Tuning an antibody against a streptococcal phage protein

The starting design was an antibody Fv modelled astride a long loop of a phage protein from Streptococcus, with its light chain also covering the neighbouring strands.

The target sequence: MKNRIIDVFKVVNCLLVITVENPDFEDLRVNQFVKIGDKKYRVRSVPMIHSTPPQSVLNRDTFTIDYTDDEWLDKEAVFTTN

The starting design: VH: EVQLQESGPSLVKPSQTLSLTCSVTGDSVARNDWSWIRKFPGNKLEYMGYIDYKGKAHYHPSLKSRISITRDTSKNQHYLQLSSVTTEDTATYYCANNGLDYWGEGTLVTVSA VL: DIVLTQSPATLSVTPGDSVSLSCRASQSVEVLLHWYQQKSHESPRLLIKYIVRLMSGIPSRFSGSGSGTDFTLSINSVETEDFGMYFCQQSYSSPVTFGGGTKLEIK

A model of the two together, with the target as the first chain:
């Protein structure tokens, strides 16, 4: 499964910080869209000091979306590209 | 647990090349990104750059003309070279992982005539 | 470059006091603001990621707050092992930058 969500950190009333395994996004940009389950979110930020190692959860495997109470752990994130 | 250790000369003369080695245990250099950071006298920290898991290096713009970050995956090491050093390059040099949650012990490098 | 301005530069306290350290960014870094501790003769240690996420093994007397451009590291009831330097760091925009630090010292 590409982009399987393995960590969700909630910054309450602000953002979710989402980390995936097997990331397939190397040039993800702010304001691109991601589908998780049956919902669609706008990417708010992508941390800048990361790289995209295939096995790392700390690199270009992390993005933020607007806060939601939905439970997204273990779901697939599907990005639209430009 | 990831552990990092810097090594190299503690004294370098102006105009020479500063060369440091970071030895990594508990993770594969080939599978992650690895950063270099330095701390100047007066406690100012500067992120110098990193080498990504594909072997491509990325540098702070102010250092781009004189910095080189490389790796040897068979030795599980990565390296910093900084050419044409001046006394303003005197600092403690750290290697770290990309997330900056694992740091080496640091090595003080003094640039002095 | 995003400038992180930490204040005060030095904070002198007695163990048991509660303190707050400020970090202000020259532009929004959203939630991508992190805190490090560095004691004398040691490497930096990551305390908090994403403004508020306390790292494993960090005592609960440490906490973070803030948003956008204004951030605070709080230490409830300072202990003797807490003296040292504290740095904020942003990962929102290249290049990665650190604040100038706050020295927490014994009064």
């Amino acid at each position: 499964m590409k982009n399987r969500i393995i960590d969700v950190f909630k910054v309450v009333n602000c953002l979710l910080v989402i980390t995936v395994e097997n990331p397939d996004f190397e040039d993800l940009r702010v304001n691109q869209f991601v589908k998780i389950g049956d919902k669609k979110y706008r990417v708010r930020s992508v941390p800048m000091i990361h790289s995209t190692p295939p096995q790392s959860v700390l690199n270009r495997d992390t993005f933020t979306i607007d806060y939601t109470d939905d439970e997204w752990l273990d779901k697939e994130a599907v990005f639209t590209t430009n | 647990e990831v552990q990092l250790q810097e090594s190299g000369p503690s004294l370098v003369k102006p105009s020479q090349t500063l060369s440091l080695t970071c030895s990594v245990t508990g993770d594969s250099v080939a599978r992650n990104d690895w950063s270099w950071i330095r701390k100047f006298p007066g406690n100012k920290l500067e992120y110098m750059g990193y080498i990504d898991y594909k072997g491509k290096a990325h540098y702070h713009p102010s250092l781009k003309s004189r910095i080189s970050i490389t790796r040897d995956t068979s030795k599980n090491q990565h390296y910093l070279q900084l050419s044409s050093v001046t006394t303003e390059d005197t600092a403690t040099y750290y290697c770290a992982n990309n997330g900056l949650d694992y740091w080496g012990e640091g090595t003080l490098v003094t640039v002095s005539a | 470059d995003i400038v992180l301005t930490q204040s005060p530069a030095t904070l002198s306290v007695t163990p048991g006091d509660s303190v707050s350290l400020s970090c202000r960014a020259s532009q929004s870094v959203e939630v991508l603001l992190h805190w490090y501790q560095q004691k004398s003769h040691e490497s930096p240690r990551l305390l908090i990621k994403y403004i508020v996420r306390l790292m494993s093994g960090i005592p609960s007397r440490f906490s973070g707050s803030g948003s956008g451009t204004d951030f605070t590291l709080s230490i409830n009831s300072v202990e003797t092992e807490d003296f040292g330097m504290y740095f904020c760091q942003q990962s929102y925009s290249s290049p990665v930058t650190f604040g100038g630090g706050t020295k927490l010292e014994i009064k």

All structures and rankings here come from computation, and no affinity was measured. Antibody residues carry H: or L: for the heavy or light chain, target residues have no prefix, and numbering is sequential along each chain.

On the strands, L:Val31, L:Tyr50 and L:Val52 covered a hydrophobic patch of Phe9, Val11, Leu15 and Val17, with L:Arg53 pairing with Asp7 alongside. On the loop, H:Leu100, L:Ser91 and L:Val96 surrounded Ile49. Each variant was built on the template, meaning the best design up to that point.

The first variant was H:D33A/H:Y53H/H:K54Y/L:Y50V. H:Asp33 had grazed His50, H:Tyr53 had no stable partner, H:Lys54 paired with Glu26, and L:Tyr50 lay against Phe9 and Val17. It ranked lower, and no reliable complex emerged. Removing a salt bridge and shrinking an aromatic ring over the hydrophobic patch could each have contributed.

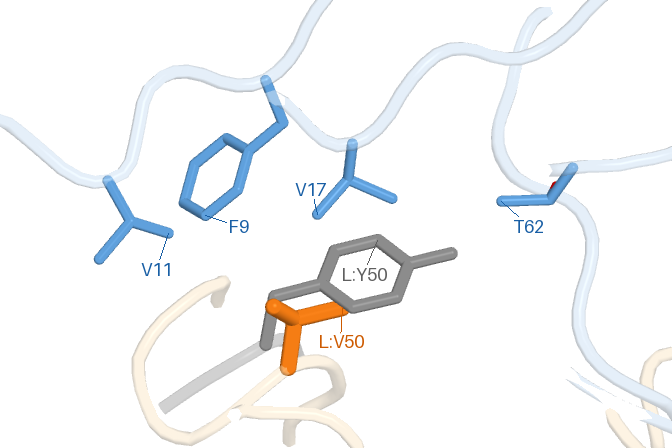
L:Y50V near Phe9, Val11 and Val17, with the old side chain gray, the new one orange and target residues blue. Each close-up shows one of several predicted models, with close polar atoms joined by dashes; a bond that most other predictions lack is treated as absent in the text.

H:D33N/H:Y53F/L:V31Y/L:S91R revisited two of those heavy-chain sites and replaced L:Val31, which touched Val11 and Leu15, and L:Ser91, which touched Ile49 and made a backbone hydrogen bond with Met48. This variant underperformed in silico, again with its placement uncertain. A long, charged arginine seems a poor neighbour for Ile49, though it was not tested alone.

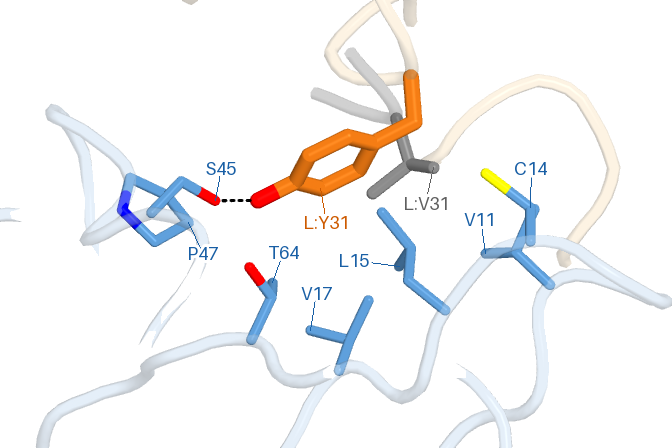
L:V31Y beside Val11, Cys14, Leu15 and Val17.

H:L100I/L:S91V changed two residues flanking Ile49. Predicted affinity rose, and the variant became the template. Both still touched Ile49, and the backbone bond to Met48 survived. Trading serine's hydroxyl for a nonpolar branch plausibly gave Ile49 a more compatible surface.

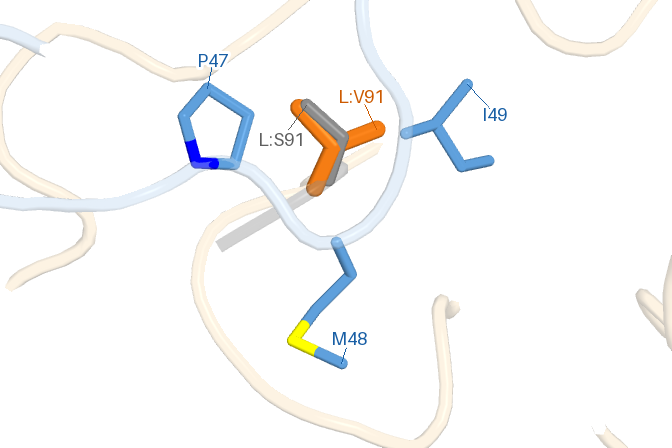
L:S91V with Pro47, Met48 and Ile49.

In H:Y53T/H:Y102V/L:V31A, the outgoing H:Tyr53 rested against Asn59, H:Tyr102 had no lasting contact, and L:Val31 touched Val11, Cys14 and Leu15. The ranking was essentially unchanged, so the template stayed. Alanine still reached Val11 and Leu15, while the Cys14 and Asn59 contacts and a hydrogen bond from L:Glu30 to Ser45 disappeared, apparently at little net cost.

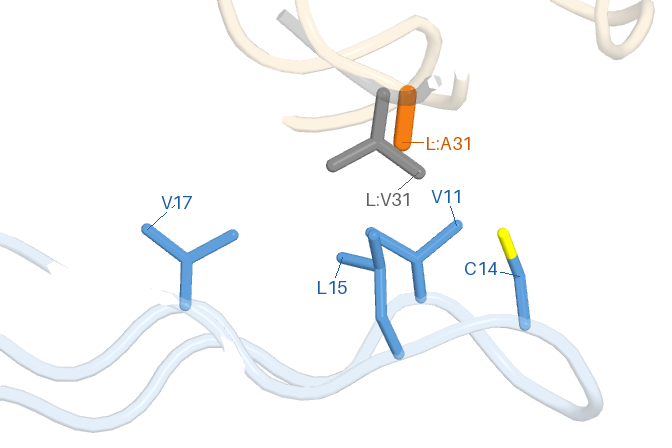
L:V31A against Val11, Cys14, Leu15 and Val17.

Next came H:H58Y/H:N98G/H:D101E/L:V52S. H:His58 had no regular partner, H:Asn98 brushed Ile49 and His50, H:Asp101 brushed Thr52 and Pro53, and L:Val52 touched Phe9. The variant outperformed the template in silico and replaced it. H:Glu101 now hydrogen-bonded to the backbone of Thr52, although L:Ser52 only skimmed Phe9 and H:Tyr47 lost contact with Ile49. Glutamate's extra carbon may have supplied useful reach, but all four edits share the credit.

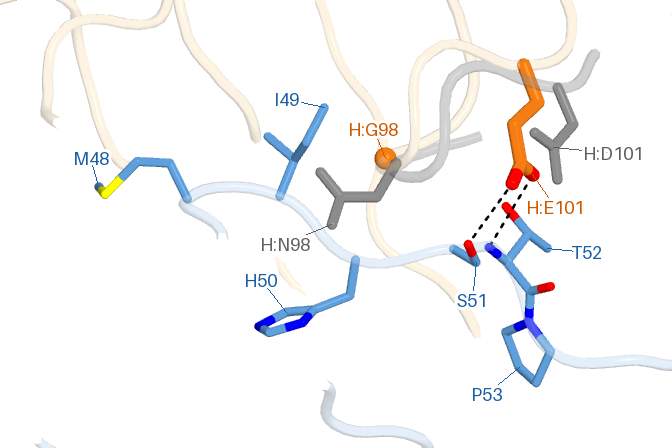
H:N98G and H:D101E along the target loop from Met48 to Pro53.

H:R31N/H:Y53N/L:S52F/L:R53K altered both ends of the interface. H:Arg31 had touched Leu58 and H:Tyr53 Asn59, while L:Ser52 skimmed Phe9 and L:Arg53 engaged both Asp7 and Phe9. It ranked far lower and could not be placed with confidence. Lysine keeps the charge but lacks arginine's flat guanidinium group, which may suit an aspartate beside an aromatic ring.

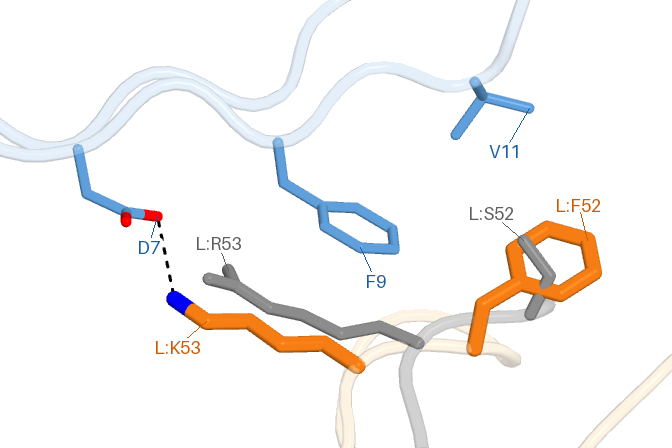
L:R53K and L:S52F near Asp7, Phe9 and Val11.

L:E30D/L:V91S/L:Y92F/L:S93G was confined to the light chain. L:Glu30 had engaged Leu15, Arg44 and Ser45, L:Val91 met Met48 and Ile49, L:Tyr92 leaned on Ser45, and L:Ser93 grazed Met48. The variant was predicted to bind more weakly. Most contacts persisted, but the shorter aspartate lost the salt bridge to Arg44. That loss and the return to serine beside Ile49 are both plausible causes.

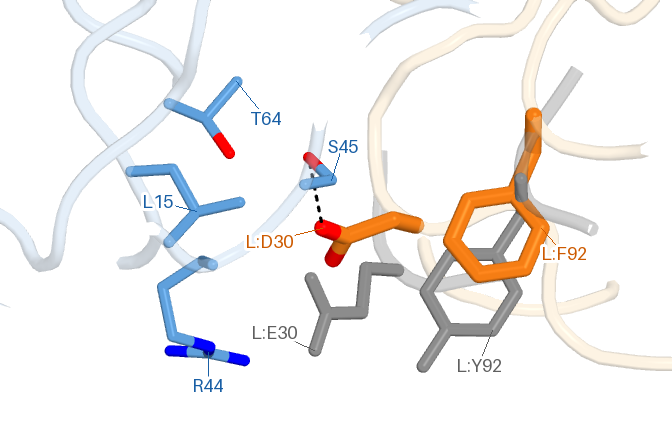
L:E30D and L:Y92F with Leu15, Arg44, Ser45 and Thr64.

H:I100L/L:I51E/L:M55E/L:V91S restored both original neighbours of Ile49 and replaced L:Ile51, which just reached Val11, and L:Met55, which had no consistent contact. Predicted affinity fell. H:Leu100 held Ile49, whereas L:Ser91 kept only its backbone bond to Met48. This again suggests a preference for valine there, although a new charge near Val11 may also have hurt.

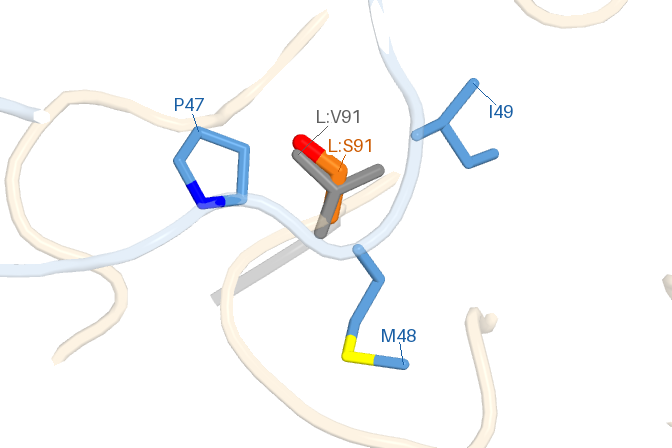
L:V91S beside Pro47, Met48 and Ile49.

H:G99A/L:Y50M changed a glycine whose backbone bonded to that of His50, along with the tyrosine over Phe9 and Val17. It underperformed by a wide margin in silico. Methionine kept both partners, but the antibody shifted: H:Ala99 pressed against His50 and Ser51 without the backbone bond, and H:Ile100 left Ile49. There may be no room for even a methyl group at H:99.

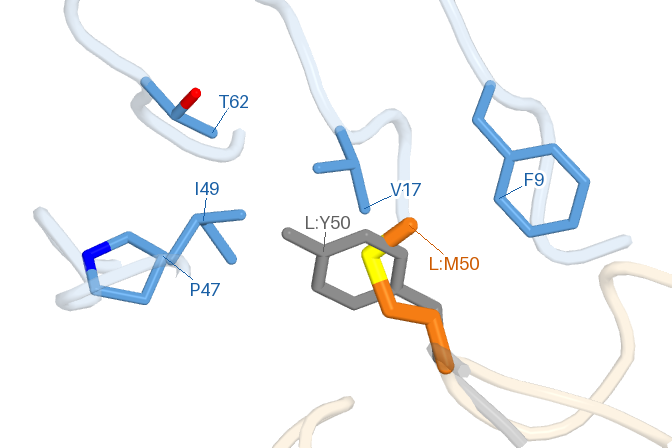
L:Y50M among Phe9, Val17, Pro47 and Ile49.

With H:N97S/H:I100L/L:Y92F, the old residues had hydrogen-bonded to Thr52, touched Ile49 and leaned on Ser45, respectively. The variant was predicted to bind much more tightly and became the template. H:Ser97 hardly reached Thr52, but H:Asn32 now bonded to it and nestled against it, and H:Tyr47 regained Ile49. The other two edits kept their contacts and had each appeared in a lower-ranked variant. Perhaps the smaller serine made room for H:Asn32, though no variant isolated it.

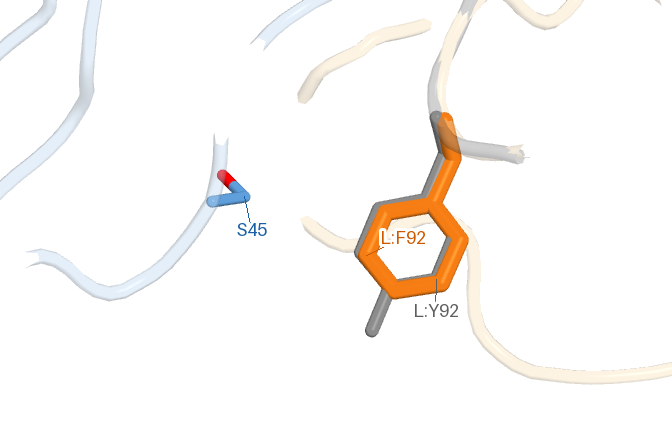
L:Y92F next to Ser45.

By then H:Arg31 bonded to the backbone of Pro54 and Val57, H:Asp33 paired with Arg60, and L:Ser93 still grazed Met48. H:R31P/H:D33G/L:S93G replaced all three, and predicted affinity fell sharply. Neither heavy-chain replacement can make those side-chain bonds, and H:Asn32 also let go of Thr52 and Pro53. New hydrogen bonds from the light chain to His50 and Ser51 apparently could not compensate.

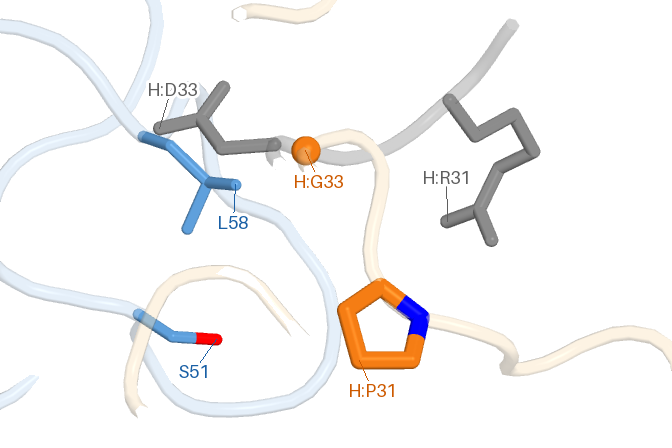
H:R31P and H:D33G near Ser51 and Leu58, with the old binder laid onto the new pose.

H:R31M/H:Y50N/L:V31Y/L:F92L exchanged the same arginine, a tyrosine brushing Met48 and His50, the valine on the hydrophobic patch and the ring against Ser45. It ranked much lower. H:Met31 touched Leu58 but made no hydrogen bonds, H:Asn50 lost touch with the target, and L:Leu92 made only glancing contacts. L:Tyr31 kept valine's partners, so the likelier costs lay elsewhere, including lost bonds from H:Asn32 to Thr52 and L:Glu30 to Ser45.

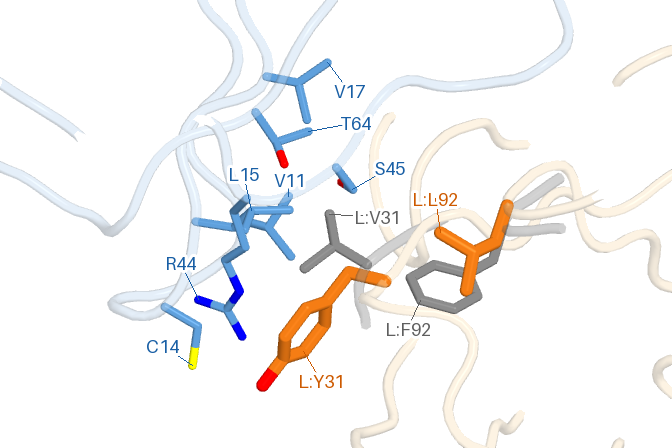
L:V31Y and L:F92L near Val11, Leu15, Arg44 and Ser45.

H:R31K/H:N32G focused on the pair holding Thr52, Pro53, Pro54 and Val57. The variant was predicted to bind far more weakly. The antibody moved, both new residues merely brushed Arg60, and the hydrogen bonds to His50 and Asn59 vanished. Positive charge at H:31 was not enough, at least without the neighbouring asparagine.

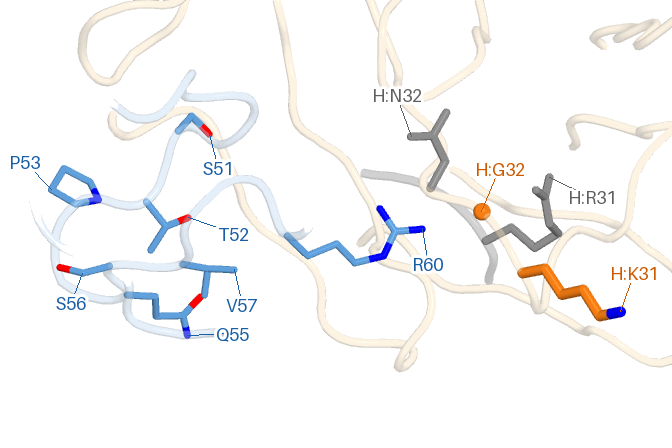
H:R31K and H:N32G by the loop from Ser51 to Arg60.

H:R31L/H:L100G/L:L32F swapped that backbone-binding arginine, the leucine against Ile49 and another leucine against Pro47. Predicted affinity dropped steeply. L:Phe32 added contacts with Ser45 and Thr64, but H:Leu31 only skirted the loop, H:Gly100 lost Ile49, and the backbone bond to His50 broke. Loosening the loop in several places probably outweighed any benefit from the ring.

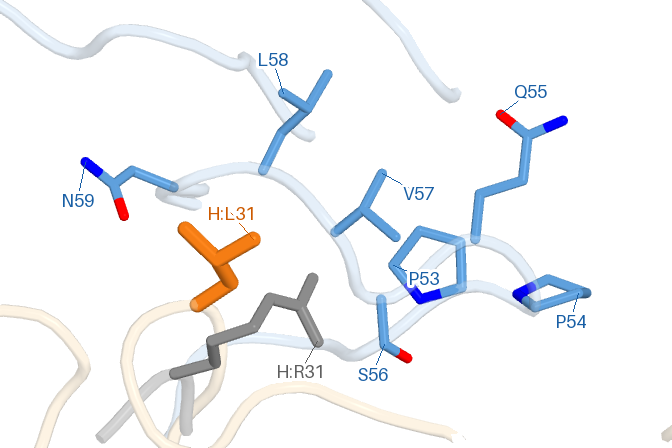
H:R31L beside the loop from Pro53 to Asn59.

H:Y50H/L:L32V/L:Q89W/L:S93K changed the leucine on Pro47 and three residues lightly touching Met48, Ile49 or His50. It ranked far below the template. H:His50 bonded to the Met48 backbone and joined L:Trp89 against Ile49, while L:Val32 retained Pro47. However, H:Leu100 lost Ile49, H:Asn32 lost Pro53, and H:Tyr53 lost its bond to Asn59. The bulky tryptophan may have crowded a site that was already filled.

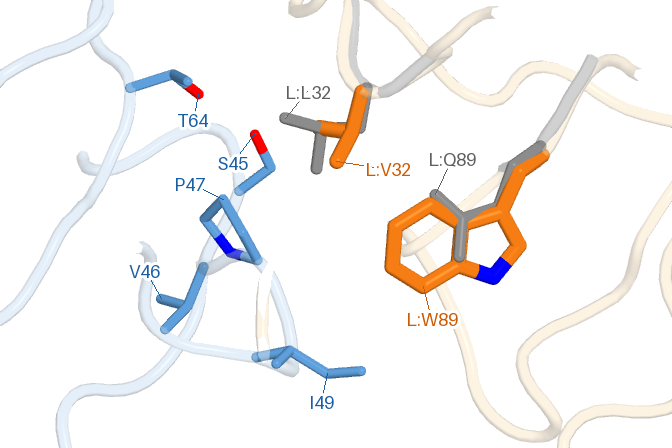
L:L32V and L:Q89W near Ser45, Pro47 and Ile49.

The best design overall was therefore the template established by H:N97S/H:I100L/L:Y92F. It ranked far above the start, with a confidently predicted interface. Its net edits were H:H58Y/H:N97S/H:N98G/H:D101E/L:V52S/L:S91V/L:Y92F, since H:100 had returned to leucine.

The final design: VH: EVQLQESGPSLVKPSQTLSLTCSVTGDSVARNDWSWIRKFPGNKLEYMGYIDYKGKAYYHPSLKSRISITRDTSKNQHYLQLSSVTTEDTATYYCASGGLEYWGEGTLVTVSA VL: DIVLTQSPATLSVTPGDSVSLSCRASQSVEVLLHWYQQKSHESPRLLIKYISRLMSGIPSRFSGSGSGTDFTLSINSVETEDFGMYFCQQVFSSPVTFGGGTKLEIK

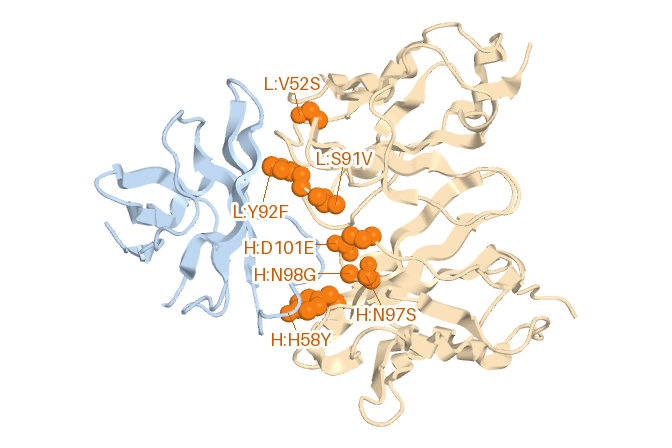
The final complex, with the target pale blue, the binder pale orange and side chains that differ from the start as orange spheres.

For this target, the predictions favor a binder that covers the hydrophobic strands while gripping the long loop, though the grouped edits leave individual contributions uncertain. Ile49 suits moderately sized nonpolar neighbours, H:Leu100 and L:Val91, supported by H:Tyr47. The strands are served by L:Tyr50, a small hydrophobic residue at L:31 and an aromatic ring at L:92, with L:Arg53 and L:Glu30 reaching Asp7 and Arg44.

Along the loop, the predictions favor hydrogen bonding: the backbones of L:91 and H:Gly99 to Met48 and His50, H:Asn32 and H:Glu101 to Thr52, and H:Arg31 to the backbone of Pro54 and Val57, with H:Asp33 pairing with Arg60. They argue against adding bulk or charge around Ile49, putting a side chain on H:99, or shortening L:Glu30. They also discourage replacing H:Arg31, since every variant that did so, always alongside other edits, ranked far lower.